# Substitutions in a nanobody against a cupredoxin domain-containing protein

The target is a cupredoxin domain-containing protein from Roseobacteraceae.

Target sequence: MRKLTDTINRRVFGALLGAKLGVLATGASAYTRSLNQRSQAHTVTIKRFRFVPEHLEIKVGDIVEWVNEDNAPHTATEDNVVWDTGNLEKSEWAQIEFKEAATYNYICAYHPHMKGTLTVLA

Starting nanobody, numbered sequentially rather than by an antibody scheme: QVQLVESGGGSVQAGGSLRLSCAASGSTSSINAMAWFRQAPGKGREGVAVINVLTRYADAVKGRFTISQDNAKNTLYLQMNSLKPEDTAMYYCAASTDSGVFSIRKLDEKMDYWGQGTQVTVSS

Predicted complex (target, then binder):
């Protein structure tokens, strides 16, 4: 089941823009919204029971992809479970868009010694 | 509400190349991933390539096939090089609105929309 954050953010973003310009009415290439030209993608690889890079800095609106290269299952789970990739078996991946500035500490829920940090800058 | 229409299939000799296209239309704003599948006669439909933020490929096509997209044209492509007779199949374009965990092996379980397919035939 998909996290509500993507759906909620689309509705909230639209509501926050009270003035709409005709340019925005073009209905631009919608399937590429997750590939927004302003947003960047970052990859965190899980291998040998570590997050690589262990410390990642991104900007609001960026997407982070976690991909598991270990045979063991892993997660990336924020310390207060504000976000969680879910279970990633070998070669599986998940993506999370970060829409608010924050600093997060996270672990693998199966292997709590595996630690990472994510800093989302304004 | 998404419609997907494939084109570019045909017959080609082994070692040749084809480029498949998939035009997407309708309510495409909710699409998070697009993919190519193929189904050989008498076989199950299998995932070939997927693009969401990054690309992933089935082992059988790595290094020979390239998935790409042109956002301005709402079009997904599959460039198929070094074609082999075993690549003969009906090729389908598919799209997903799901944002959860993905894998090539279970890719079909994530797809919400499917095209009607385009035939690729690779001879001897």
């Amino acid at each position: 089941m998909r996290k509500l954050t993507d759906t909620i953010n689309r509705r909230v973003f639209g509501a926050l823009l009270g003035a709409k310009l005709g340019v925005l009415a073009t209905g631009a290439s919608a399937y590429t919204r997750s590939l927004n030209q302003r947003s960047q993608a970052h990859t965190v690889t899980i291998k040998r029971f570590r997050f690589v890079p262990e410390h990642l800095e991104i900007k609001v609106g960026d997407i982070v992809e976690w991909v598991n290269e270990d045979n063991a299952p892993h997660t990336a789970t924020e310390d207060n479970v504000v976000w969680d990739t879910g279970n990633l078996e070998k070669s599986e991946w998940a993506q999370i868009e970060f829409k608010e500035a924050a600093t997060y500490n996270y672990i693998c829920a199966y292997h709590p010694h595996m630690k990472g940090t994510l800093t989302v800058l304004a | 509400q998404v419609q997907l229409v494939e084109s570019g299939g045909g017959s080609v000799q082994a070692g040749g190349s084809l480029r498949l296209s998939c035009a997407a239309s309708g309510s495409t704003s909710s699409i998070n991933a697009m993919a190519w599948f193929r189904q050989a006669p008498g076989k199950g439909r299998e995932g070939v390539a997927v693009i969401n933020v990054l690309t992933r490929y089935a082992d059988a096509v790595k290094g020979r096939f390239t998935i790409s997209q042109d956002n301005a044209k709402n079009t997904l492509y599959l460039q198929m090089n070094s074609l082999k007779p075993e690549d003969t199949a009906m090729y389908y374009c598919a799209a997903s609105t799901d944002s959860g965990v993905f894998s090539i092996r279970k890719l079909d379980e994530k797809m919400d929309y499917w095209g009607q397919g385009t035939q690729v035939t690779v001879s001897s």

All structures and binding effects here are computational predictions, not experimental measurements.

## Round 1: N52G and L54F

The predicted consequence of N52G and L54F, both in CDR2, is weaker binding than in the parent, the best design so far. Binder Asn52 hydrogen-bonds to target Gln95, whereas glycine, with no side chain, only grazes target Thr32. Binder Leu54 rests against target Glu65, and the larger phenylalanine also reaches Ala41 and Gln95 in a different pose. Broader contact alone does not ensure a better design, and the starting sequence stays.

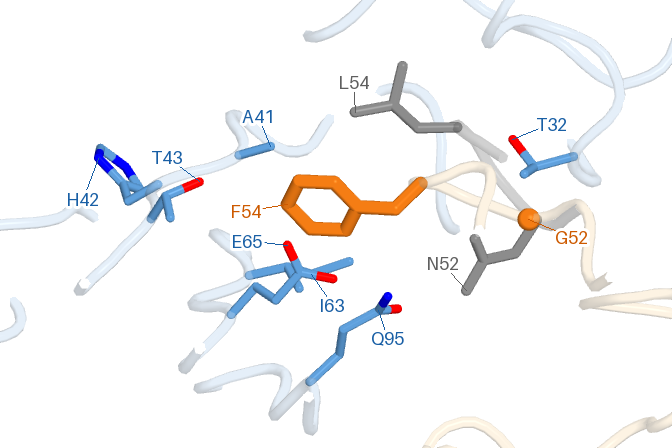
N52G and L54F near target Thr32, Ala41, Glu65 and Gln95, with the old binder laid onto the new pose (old side chains gray, new ones orange, target residues blue). Each close-up shows one of several predicted models, with close polar atoms joined by dashes; the discussion ignores those that don't recur across predictions.

## Round 2: S30D, V53M and F102V

The S30D, V53M and F102V variant is predicted to engage the target less strongly than the parent. In CDR3, Phe102 packs against target Trp93 and shares a backbone hydrogen bond with it. Valine meets target Ala94 instead, and the loop slips so that binder Ser103 takes over the backbone bond, suggesting that a large side chain holds the loop in register. Binder Met53 keeps target Ile63 but trades Leu35 for Ser39 and Gln40, while CDR1 position 30 has no lasting contact either way.

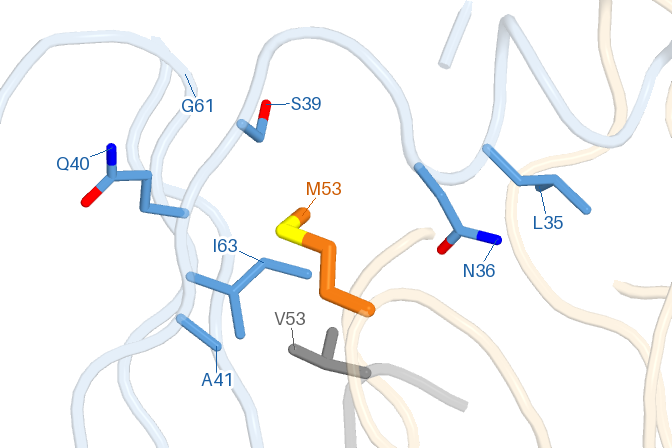
V53M among target Leu35, Ser39, Gln40 and Ile63.

## Round 3: N52G and R105E

Computed affinity after N52G and R105E stands about level with that of the parent, which is retained. Glycine gives up the bond to target Gln95, the pose shifts, and binder Val53 leaves target Leu35. CDR3 position 105 holds no stable contact with either charge. Either the lost bond is dispensable here, or R105E compensates in a way the contacts do not show.

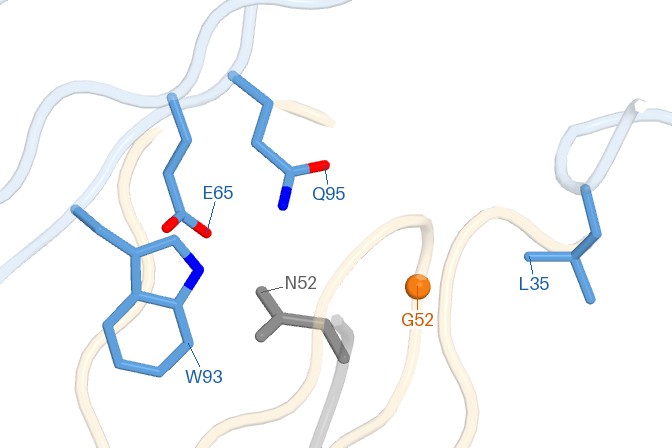
N52G with target Leu35, Glu65, Trp93 and Gln95.

## Round 4: S99P and S103V

Swapping S99P and S103V into CDR3 is expected to leave a far weaker binder. In the parent, Ser103 lies against target Glu92, and Ser99 has no regular partner. The variant cannot be placed reliably, so its contacts are unknown. Proline and branched valine both restrict the backbone, and either might distort the loop.

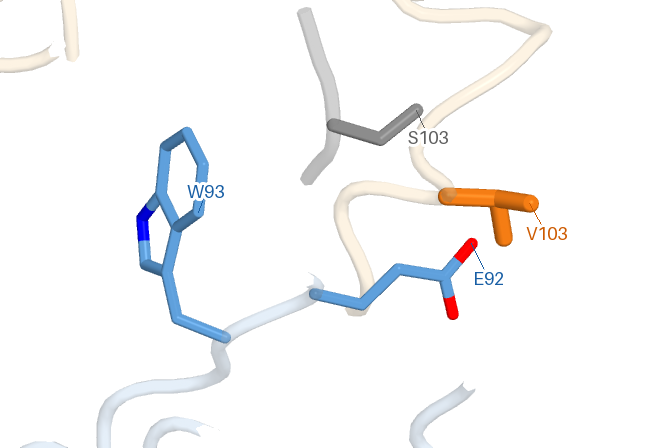
S103V beside target Glu92 and Trp93, with the variant laid onto the parent's pose.

## Round 5: V53A and I104M

V53A and I104M bring a large predicted gain in binding, and this variant becomes the parent. Binder Ile104 only brushes target Trp93, whereas the longer, flexible methionine packs against it, a pairing that suits sulfur and aromatic rings. As the pose shifts, binder Ala53 keeps target Ile63, loses Leu35 and adds a backbone hydrogen bond to Gln95. Either substitution could account for the gain.

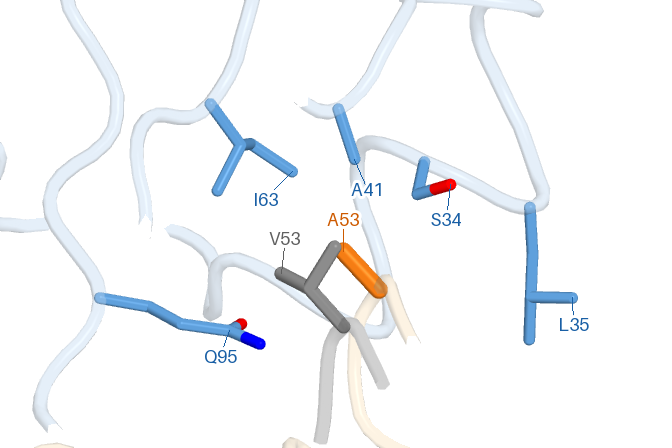
V53A near target Leu35, Ile63 and Gln95.

## Round 6: F102W and R105E

In the model, the F102W and R105E variant engages the target more strongly than the parent, and both substitutions carry forward. Binder Trp102 preserves phenylalanine's backbone bond and packing with target Trp93, while position 105 still lacks a steady partner. The broader indole ring may pack more fully, although a longer-range effect of the charge reversal cannot be excluded.

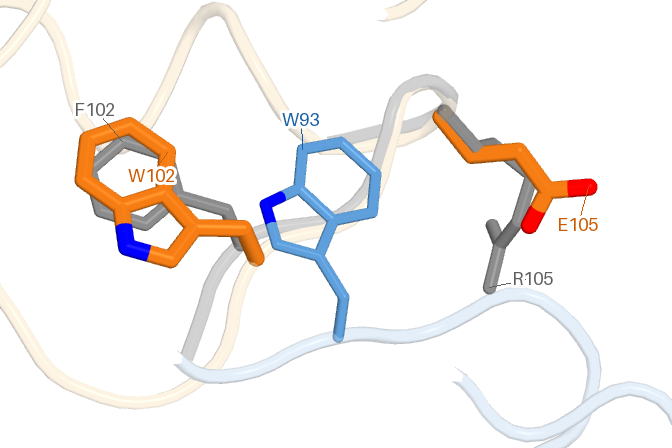
F102W and R105E with target Trp93, the old binder laid onto the new pose.

## Round 7: S29D, A53V and M104F

Predicted affinity after S29D, A53V and M104F falls below the parent's. Binder position 53 still touches target Ile63, position 104 still touches target Trp93, and CDR1 position 29 remains unengaged. The pose moves, however: binder Ser103 gains contact with target Glu92, and binder Asn52 now touches target Gln95 without hydrogen-bonding. The added bulk may nudge the loops from their preferred fit.

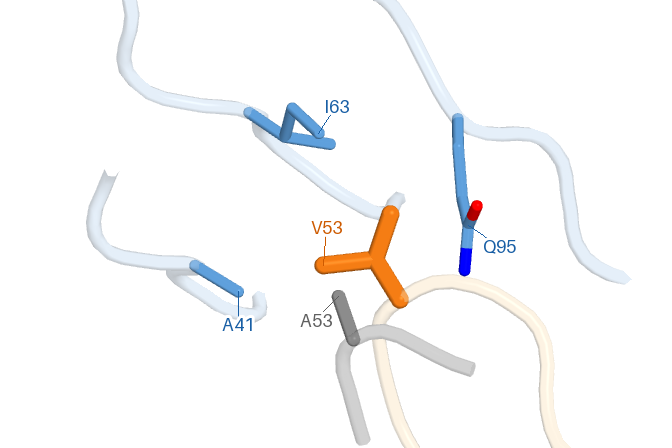
A53V near target Ala41, Ile63 and Gln95.

## Round 8: N52G and L54F

Swapping N52G and L54F into the current parent is predicted to weaken binding, as in round 1. Glycine again forfeits the bond to target Gln95. Binder Leu54 touches target Ala41 and Glu65, but phenylalanine keeps only Glu65, and binder Arg56 loses target Val67 as the pose shifts. CDR2 appears less well seated with this pair.

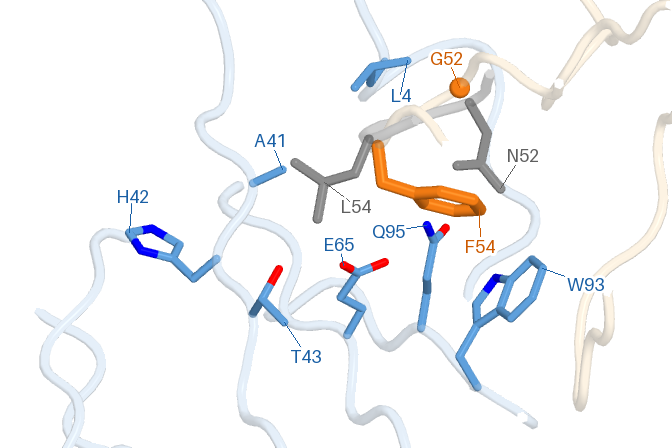
N52G and L54F near target Ala41, Glu65 and Gln95.

## Round 9: L54G and W102M

For L54G and W102M, the computed effect on binding is a loss. Binder Gly54 exchanges leucine's packing against target Ala41 and Glu65 for a backbone hydrogen bond to Glu65. Binder Met102 keeps both kinds of contact with target Trp93. Both substitutions shrink the nonpolar surface, which may outweigh the new packing that binder Asn52 and Ala53 find in the shifted pose.

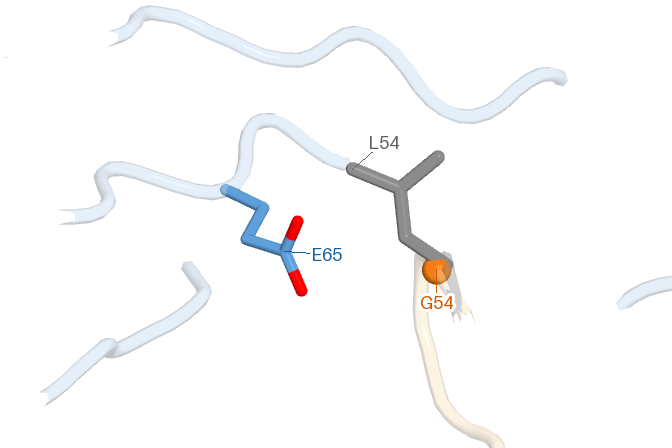
L54G beside target Glu65, with the old binder laid onto the new pose.

## Round 10: N52R, T55P and W102Y

The N52R, T55P and W102Y variant is predicted to bind about as strongly as the parent, which stays. Binder Tyr102 reproduces tryptophan's contacts with target Trp93, as another aromatic residue might. Binder Arg52 leans on target Gln95 without asparagine's hydrogen bond, but binder Ala53 gains a backbone bond to that residue, perhaps compensating. CDR2 position 55 makes no persistent contact before or after.

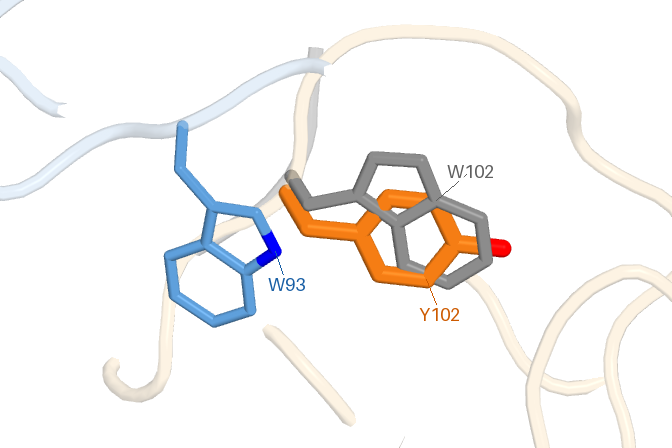
W102Y beside target Trp93.

## Round 11: N52D, A53V and L54F

Modelled affinity after N52D, A53V and L54F stands above the parent's, and all three carry forward. Binder Asp52 retains the hydrogen bond to target Gln95, despite lying near the like-charged target Glu65. In the shifted pose, binder position 53 moves from target Ile63 to Ala41, Phe54 keeps leucine's contacts with target Ala41 and Glu65, and binder Arg56 loses target Val67.

The earlier losing variants with A53V or L54F all lack the bond from position 52, so the larger residues may help only when it survives. The contacts alone do not explain the gain.

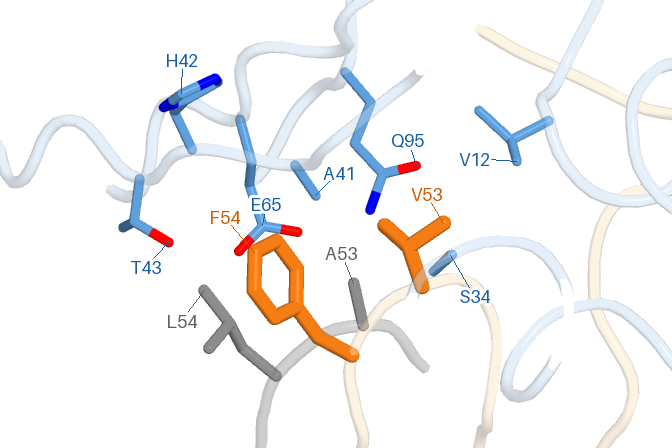
A53V and L54F near target Ala41, Glu65 and Gln95.

## Round 12: D52I and F54L

Introducing D52I and F54L is expected to leave a much weaker binder. Isoleucine touches target Gln95, but its side chain cannot form aspartate's hydrogen bond, and the nanobody adopts a different pose. Leucine keeps phenylalanine's contacts with target Ala41 and Glu65 and serves in earlier parents, so D52I is the likelier cause, though it is not tested alone.

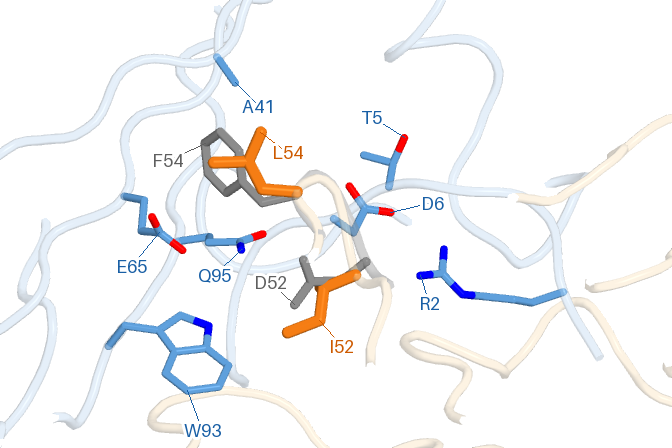
D52I and F54L near target Ala41, Glu65 and Gln95, with the old binder laid onto the new pose.

## Round 13: D52G and W102F

D52G and W102F produce a predicted loss in binding relative to the parent. Glycine removes the charge near target Glu65 but also the bond to Gln95, against which binder Val53 now settles. Binder Phe102 keeps the contacts with target Trp93 using a smaller ring. The missing bond and the reduced surface may both contribute.

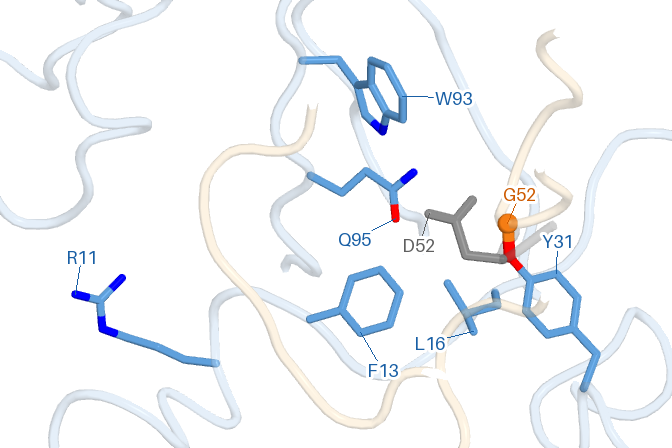
D52G with target Tyr31, Trp93 and Gln95.

## Round 14: T28Y and F54E

The T28Y and F54E variant is computed to engage the target far less strongly than the parent. In the parent, CDR1 Thr28 just skims target Thr26, and Phe54 covers target Ala41 and Glu65. No dependable pose emerges for the variant. Repulsion between the new glutamate and target Glu65 is plausible, but the bulky tyrosine could also interfere.

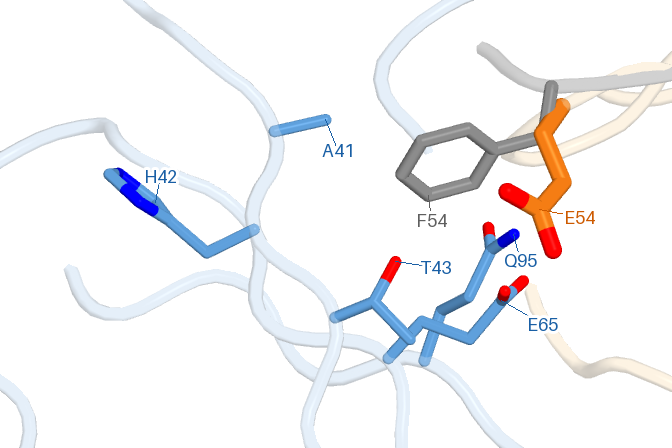
F54E near target Ala41, Thr43 and Glu65, with the variant laid onto the parent's pose.

## Round 15: S99L and V101N

Predicted affinity after S99L and V101N stands far below the parent's. In CDR3, Val101 nestles against target Gly86, Leu88 and Glu92, while Ser99 has no lasting contact. The variant's placement is too uncertain to assign contacts. Polar asparagine may suit the patch around target Leu88 poorly, or binder Ser99 may support the loop's shape.

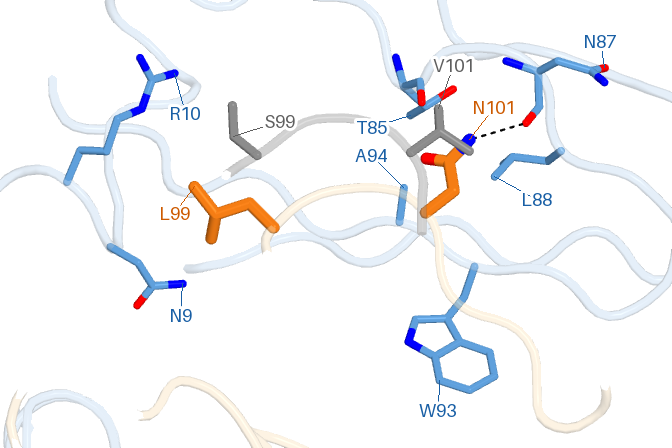
S99L and V101N with target Asn87, Leu88 and Trp93.

## What this target wants from a binder

The best design comes from round 11 and is predicted to bind far better than the start. It carries N52D, L54F, F102W, I104M and R105E, with position 53 back at valine.

Final sequence: QVQLVESGGGSVQAGGSLRLSCAASGSTSSINAMAWFRQAPGKGREGVAVIDVFTRYADAVKGRFTISQDNAKNTLYLQMNSLKPEDTAMYYCAASTDSGVWSMEKLDEKMDYWGQGTQVTVSS

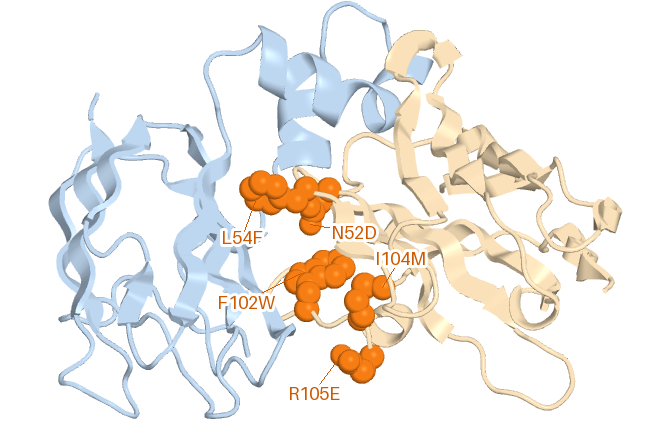
The final complex, with the target pale blue, the binder pale orange and the side chains that differ from the start as orange spheres.

The predictions favor a binder that surrounds target Trp93, here with Val50, Arg56, Trp102 and Met104. They favor a large aromatic residue at binder position 102, backbone-bonded to that target strand, and flexible methionine at 104. Alongside, binder Val101 supplies a small nonpolar group against target Leu88, and binder Ser103 meets target Glu92. Framework Asn71 adds a backbone bond to target Ala28.

In CDR2, the preferred combination is a short hydrogen-bonding residue at 52 for target Gln95, a small nonpolar residue at 53, and a larger hydrophobic one at 54 over target Ala41 and Glu65. Binder Arg56 provides the positive charge for a salt bridge to target Glu65.

The predictions disfavor variants with isoleucine or, usually, glycine at binder position 52, glycine or glutamate at 54, a nonaromatic residue at 102, or the tested replacements of Ser99, Val101 and Ser103. Since every round combines substitutions, these preferences are inferences that may depend on the neighboring residues.